Side-chain choices for a minibinder against a bacterial ThiS family protein

The starting design is a 66-residue minibinder that lays two helices against the strands and loops of its target, a bacterial ThiS family protein.

Starting design: PLSPRQQELLAEMRAFMKKNEEHAKKFIAAKKGVLSEEEYAKEVKKFYKHLGFDAEMSLEYILKNP

Target: MKVNFRIEGIPALYKLMKKRKKLDFVFNGNTLQDLVNGLISKFGPSVKTILLDKKDEIDIEYRVAVNMIKHLPYGERMDEVLNEGDVVHIMTVG

Predicted starting complex, target first:
């Protein structure tokens, strides 16, 4: 599956992505969990340390939005089914 | 006035914002009595800051896509 992955306010991940905030990203599967697994596979275990909390969920400090409109709540977002070409943002408060 | 598409996107945005607020109230309530009053107030403020940024992001997108 291919999505438009975007970040904001995450300096460590920005460095791992070669100082880019946007990436056309191909990964196996179709959920947000699968996207995160793909990022860990491509960029290394540091992605887990940067993004995930002790429950292996994207940390509550990060906002996650799909296509600018679909704002995913902590605790219920890892199973979110994504569609081909979706724009996925992971952002901090700033 | 908003186009039919803009109205549809706004309704979708509002649904997700309401779901997020309800979910956050559950997590905030679980922290009451565990955190100090000062720490608890900071967590509540952070949540509402997130909600504001999410609304701003969506509204900006909606207005630019009639």
């Amino acid at each position: 599956m291919k999505v438009n992955f975007r970040i904001e306010g995450i300096p460590a991940l920005y460095k791992l992505m070669k100082k880019r905030k946007k990436l056309d990203f191909v990964f196996n599967g179709n959920t947000l969990q699968d996207l995160v697994n793909g990022l860990i596979s491509k960029f290394g275990p540091s992605v887990k340390t940067i993004l995930l909390d002790k429950k292996d969920e994207i940390d509550i400090e990060y906002r996650v939005a799909v296509n600018m409109i679909k704002h995913l709540p902590y605790g219920e977002r890892m199973d979110e089914v994504l569609n081909e070409g979706d724009v996925v943002h992971i952002m901090t408060v700033g | 006035p908003l186009s039919p598409r803009q109205q549809e996107l706004l309704a979708e945005m509002r649904a997700f914002m309401k779901k997020n607020e309800e979910h956050a109230k559950k997590f905030i309530a679980a922290k009451k009595g565990v955190l100090s009053e000062e720490e608890y107030a900071k967590e509540v403020k952070k949540f509402y800051k997130h909600l504001g940024f999410d609304a701003e992001m969506s509204l900006e997108y909606i207005l630019k896509n009639p």

All structures and outcomes here come from computed models judged at the interface, not from measurements.

Helix 1 of the binder follows the target from Ile69 to Glu76, with binder Asn20 and His23 hydrogen bonding to its backbone. On helix 2, binder Phe53 rests against target Arg63 and Val93, binder Asp54 forms a salt bridge with that arginine, and binder Met57 sits among target Ala65, Met68, His89 and Met91. Each step mutates the parent sequence, meaning the best design so far, and is ranked against it. Mutations carry forward only where I say so.

Step 1. F27L replaces a helix 1 phenylalanine that lies against target Tyr74. In terms of predicted binding, it is an improvement over the parent sequence, and it is kept. The leucine only grazes Tyr74, while binder Lys46 gains a contact with target Glu61. A smaller side chain may let helix 2 settle more comfortably against the target.

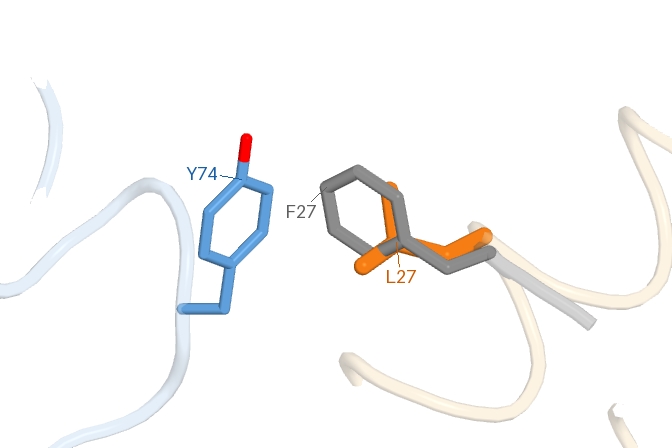
F27L beside target Tyr74, with the old side chain in gray, the new one in orange and the target in blue. Throughout, dashed lines are the polar contacts of just the one model drawn; the discussion ignores those that don't recur across predictions.

Step 2. L9V shortens a helix 1 leucine that touches target Ile69. The computed verdict is strongly detrimental. No reliable bound arrangement emerges, so there are no new contacts to inspect. Valine has less reach than leucine, and its branching next to the backbone suits a helix less well; either could matter.

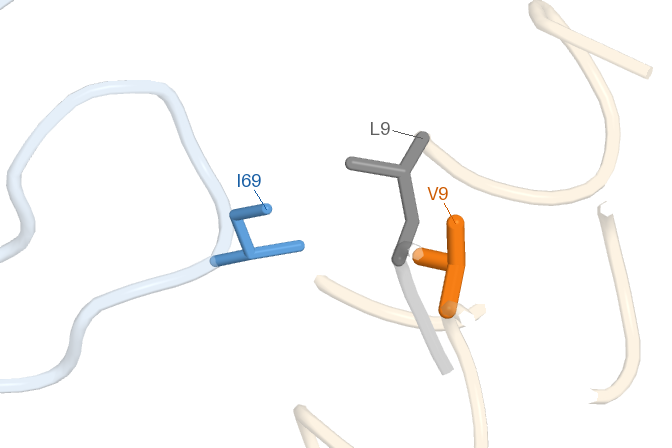
L9V beside target Ile69.

Step 3. N20L and Y61F each remove a polar group. Binder Asn20 hydrogen bonds to the backbone of target His71 and touches Pro73, while binder Tyr61, on helix 2, covers target Met68 and Ile69. With both mutations, affinity is expected to fall sharply. The binder cannot be placed with confidence. I suspect the lost backbone bond, which a leucine side chain cannot make, but neither mutation is tested alone.

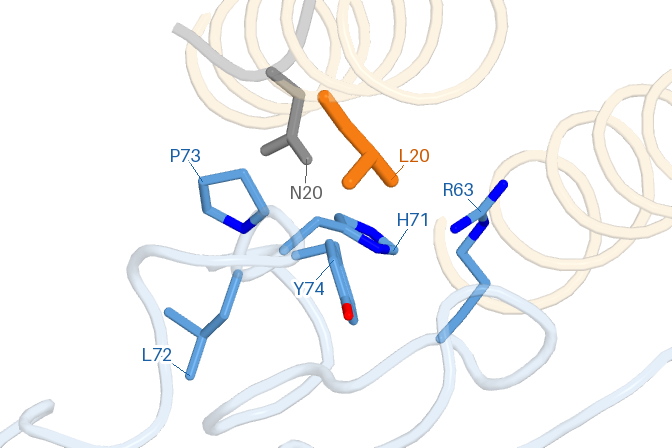
N20L among target Arg63, His71, Leu72, Pro73 and Tyr74.

Step 4. F16N changes a helix 1 residue resting on target Lys70, and E43F changes a helix 2 residue with no consistent target partner. This variant is modelled as a much better binder, and both mutations join the parent sequence. Binder Asn16 touches target Lys70 and His71 and hydrogen bonds to the His71 backbone, while binder Phe43 reaches target Ile60. Target His71 also gains a hydrogen bond from binder Asp54 and contact with Met57, though it loses contact with binder Met17. Satisfying an exposed backbone group and covering a hydrophobic side chain are both plausible gains, so the credit stays with the pair.

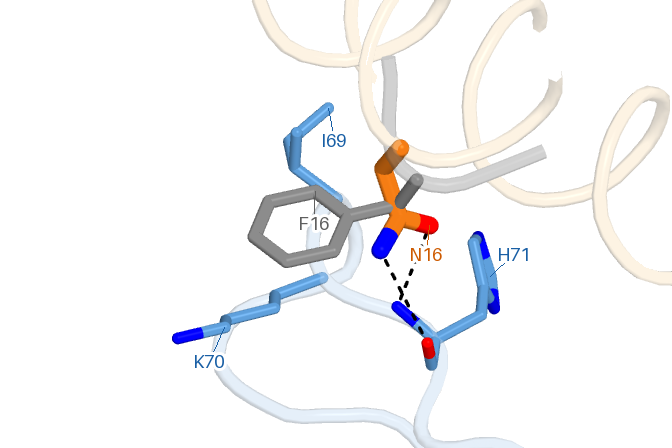
F16N beside target Ile69, Lys70 and His71.

Step 5. S58D puts a carboxylate on helix 2, where the serine hydrogen bonds to target His71 and to the backbone of target Met68. For predicted binding, this is a long way backward from the parent sequence. The model finds no convincing complex. Aspartate is larger, costly to strip of water and unable to donate a hydrogen bond as a hydroxyl does, all of which could count against it here.

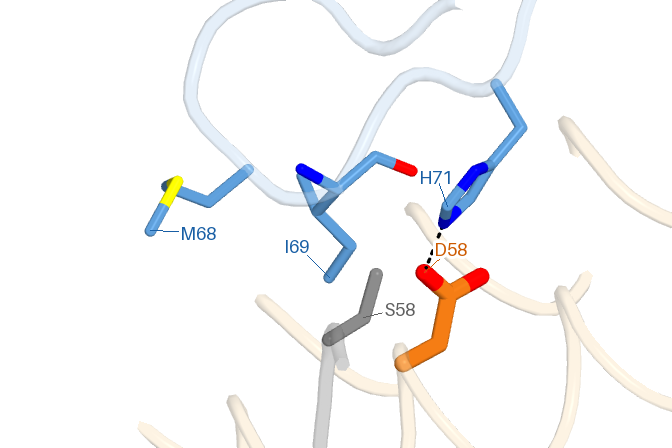
S58D with target Met68, Ile69 and His71.

Step 6. H23N comes with F53V. Binder His23 touches target Pro73 and Glu76, hydrogen bonding to Glu76 and the Tyr74 backbone. Binder Phe53 lies on target Arg63, Val93 and Gly94, and its backbone hydrogen bonds to Arg63. The prediction rates the pair as highly detrimental. Binder Asn23 now touches target Ile60 instead, and Val53 has no stable contact, although binder Lys19 gains a salt bridge with target Glu76. The change of partners suggests that the binder shifts when both rings are gone.

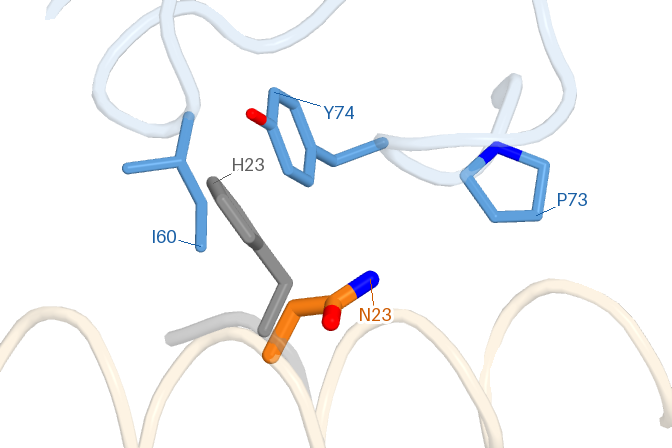
H23N with target Ile60, Pro73 and Tyr74, the old binder laid onto the new pose.

Step 7. Y61R exchanges the binder's ring over target Met68 and Ile69 for a long, positively charged side chain. Predicted affinity drops steeply, and no trustworthy pose remains. Those two nonpolar target residues probably favor a broad aromatic face over a flexible chain whose tip needs water.

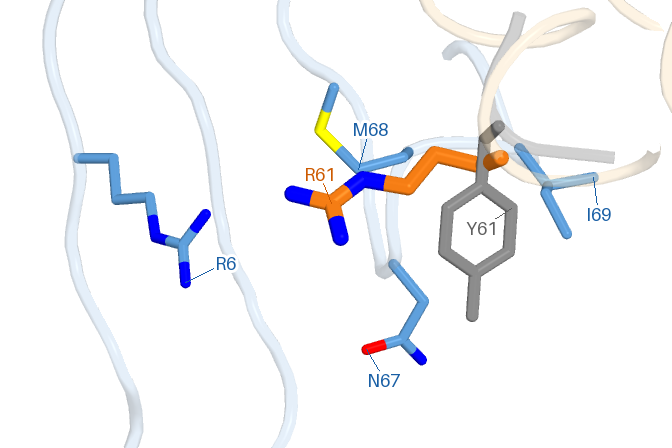
Y61R near target Arg6, Asn67, Met68 and Ile69.

Step 8. S58Q puts a longer, neutral side chain in place of the serine that bridges target His71 and the Met68 backbone. The variant behaves in the model as a badly compromised binder. The glutamine hydrogen bonds to the backbone of target Ile69 and touches Ile69 and His71, but both serine bonds are gone. Binder Asp54 also loses its backbone bond to target His71, and binder Met57 leaves target Ala65. The extra length seems to push neighboring contacts apart, at a cost the new bond does not repay.

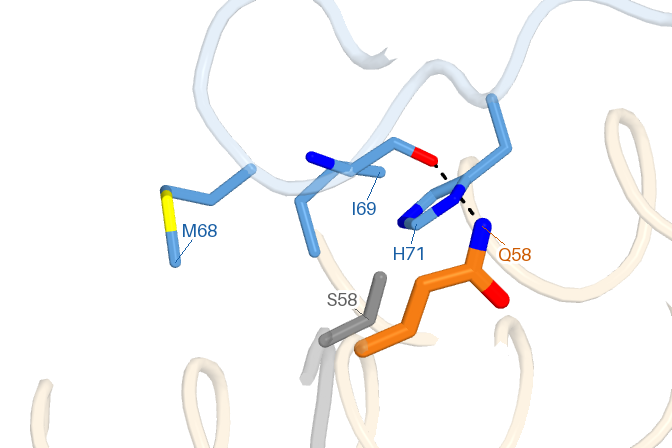
S58Q with target Met68, Ile69 and His71.

Step 9. M17H alters a helix 1 methionine that only brushes target His71. In computed binding it is neither a gain nor a loss, so the parent sequence keeps Met17. The new histidine has no lasting target contact. Elsewhere, binder Phe47 picks up target Tyr74, and binder His50 lets go of target Glu61. Position 17 appears to contribute little to this interface.

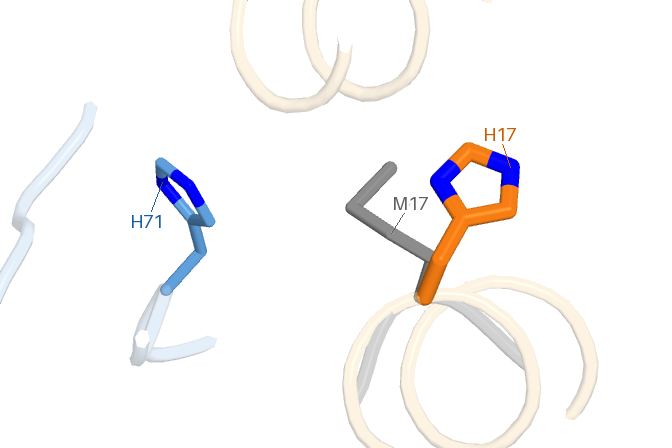
M17H near target His71.

Step 10. S58V places a small hydrophobic residue where the binder's hydroxyl bonds to target His71 and the Met68 backbone. The modelled verdict is severely detrimental, with no dependable placement of the binder. A valine side chain can make neither bond, and its branching may crowd the site, so being fairly small does not seem to be enough.

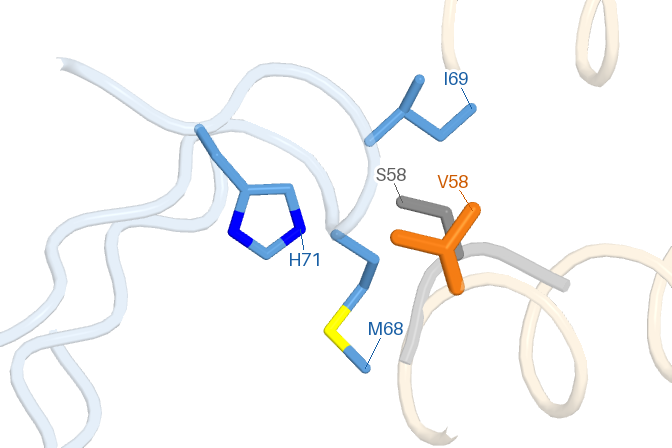
S58V with target Met68, Ile69 and His71.

Step 11. L9V is paired with F53P. In this parent sequence Leu9 only skims target Ile69, while Phe53 contacts target Arg63, Val93 and Gly94. With these changes, affinity is expected to decrease greatly. The complex is too uncertain to interpret. Proline removes the ring and probably distorts helix 2, but L9V alone is already very damaging in step 2, so proline's share is unknown.

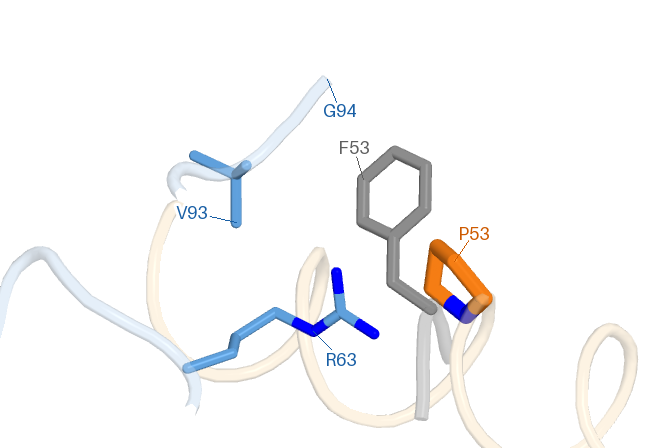
F53P with target Arg63, Val93 and Gly94, the variant laid onto the earlier design's pose.

Step 12. F43Y, K46L and F47L all fall on helix 2. Binder Phe43 and Phe47 touch target Ile60, and binder Lys46 lies against target Glu61 in a salt bridge. The variant comes out as an improved binder in the prediction, and all three mutations are carried forward. Each new side chain contacts target Ile60, with Leu46 also reaching target Val93 and Leu47 reaching target Tyr74. Binder His50 trades its contact with target Glu61 for a hydrogen bond to the Ile60 backbone. A more continuous hydrophobic patch plausibly outweighs the lost salt bridge, though no one mutation can be singled out.

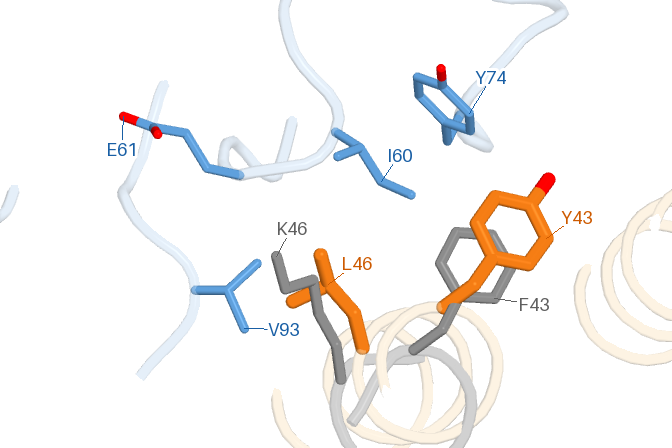
K46L and F43Y with target Ile60, Glu61, Tyr74 and Val93.

Step 13. S58Y offers a hydroxyl on a large ring in place of the one bonded to target His71 and the Met68 backbone. In predicted binding, it is a major setback from the parent sequence. No credible bound structure results. Tyrosine probably holds its hydroxyl too far from the helix to make the same bonds, and there may be no room for the ring.

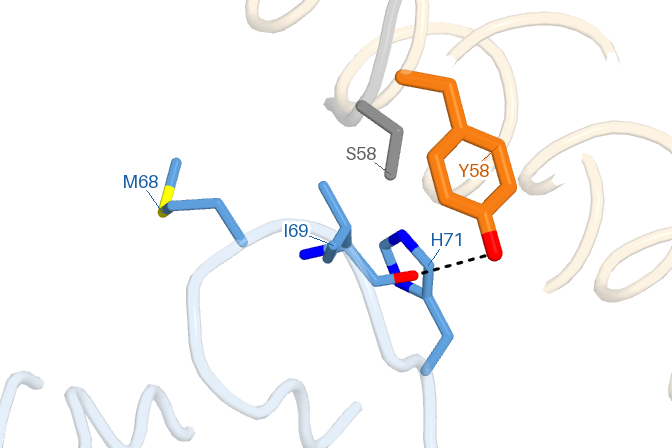
S58Y with target Met68, Ile69 and His71.

Step 14. F53I joins S58Y, changing both the ring that lies on target Arg63, Val93 and Gly94 and the serine bonded to target Met68 and His71. The calculation judges the combination very harmful and cannot settle on a pose. Since S58Y does much the same alone, this says little about isoleucine at binder position 53.

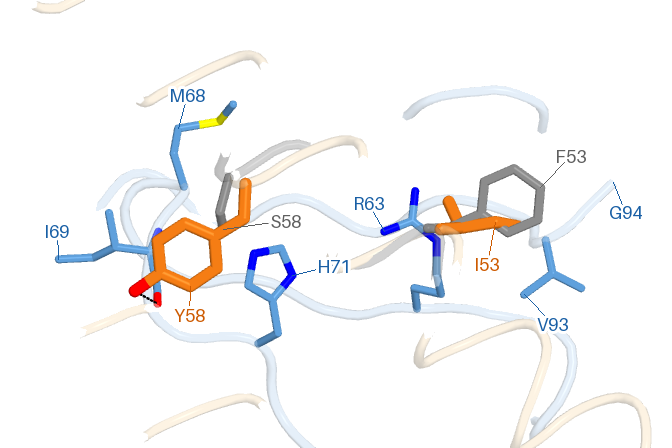
S58Y and F53I with target Arg63, Met68, Ile69, His71, Val93 and Gly94.

Step 15. N16D is combined with L46V. Binder Asn16 touches target Lys70 and His71 and bonds to the His71 backbone, while binder Leu46 touches target Ile60 and Val93. Affinity is predicted to stay about where it is, and the parent sequence is unchanged. Binder Asp16 keeps the backbone bond but not the packing, and Val46 keeps both hydrophobic partners. That suggests some latitude at these positions, provided the hydrogen bond and the nonpolar contact survive.

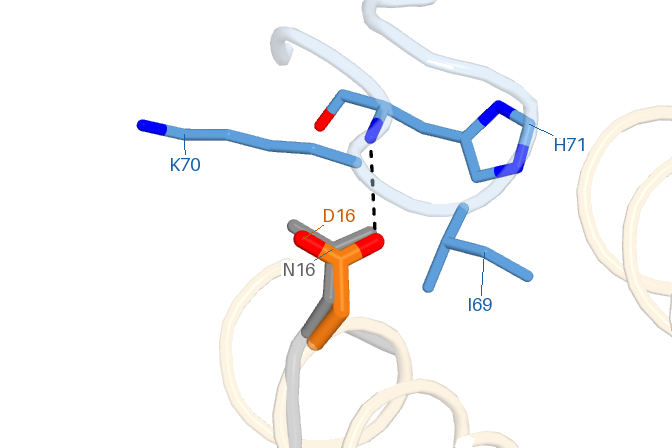
N16D beside target Ile69, Lys70 and His71.

Step 16. Y61E puts a negative charge where the binder's tyrosine covers target Met68 and Ile69. The variant is modelled as a far weaker binder, with no well-defined position on the target. Arginine fares similarly in step 7, so the likely problem is trading a ring for a charge of either sign on a hydrophobic surface.

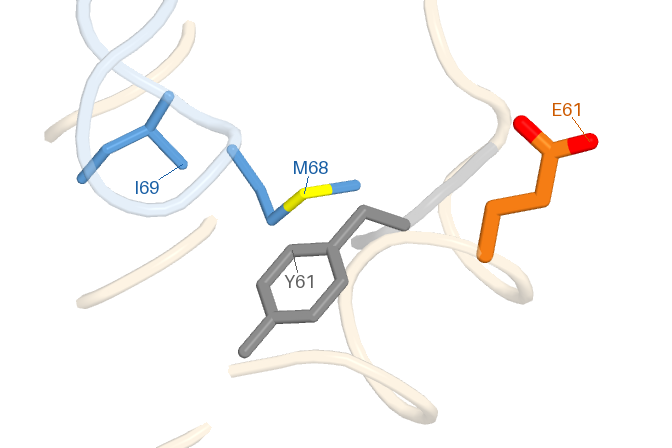
Y61E beside target Met68 and Ile69.

Step 17. H23N, F53V and Y61E replace three binder rings. His23 meets target Pro73, Glu76 and the Tyr74 backbone; Phe53 meets target Arg63, Val93 and Gly94; and Tyr61 meets target Met68 and Ile69. In computed binding, the variant falls far behind the parent sequence. It yields no reliable complex, which fits steps 6 and 16: the two sets of changes show no sign of compensating for each other.

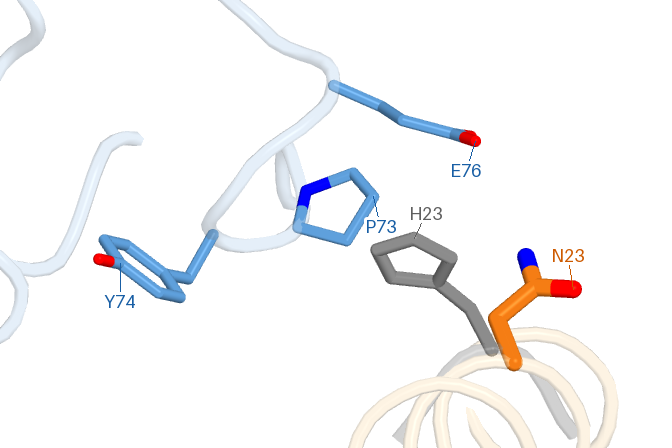
H23N with target Pro73, Tyr74 and Glu76, the variant laid onto the earlier design's pose.

The best design overall is the one from step 12, which differs from the start by F16N, F27L, E43Y, K46L and F47L. It is predicted to bind far better than the starting design, and its interface is modelled with confidence.

Final design: PLSPRQQELLAEMRANMKKNEEHAKKLIAAKKGVLSEEEYAKYVKLLYKHLGFDAEMSLEYILKNP

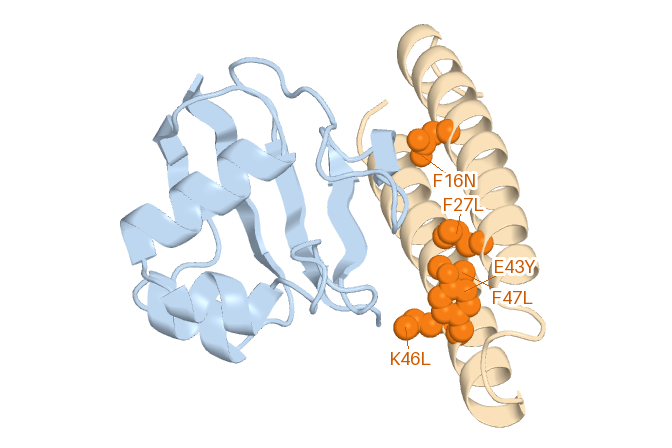
The whole final complex, with the target in pale blue, the binder in pale orange and side chains that differ from the start as orange spheres.

So what does this target want? On helix 1, the predictions favor polar side chains that can hydrogen bond to its backbone: binder Asn16 and Asn20 at target His71, and binder His23 at target Tyr74. They also prefer leucine over phenylalanine at binder position 27 and over valine at position 9. On helix 2, they favor an aromatic residue at 43 and aliphatic ones at 46 and 47, together covering target Ile60, Tyr74 and Val93.

Binder His50, Phe53, Asp54 and Met57 form the middle of the modelled interface, supplying packing and a counter-charge for target Arg63. The case for keeping them rests mainly on their contacts, since Phe53 only changes alongside other residues and the rest never change.

The clearest predicted preferences are a small hydroxyl at binder position 58, bridging target Met68 and His71, and tyrosine at binder position 61, over target Met68 and Ile69. The models argue against larger or nonpolar residues at 58, a charge at 61, and giving up the His23 and Phe53 rings together.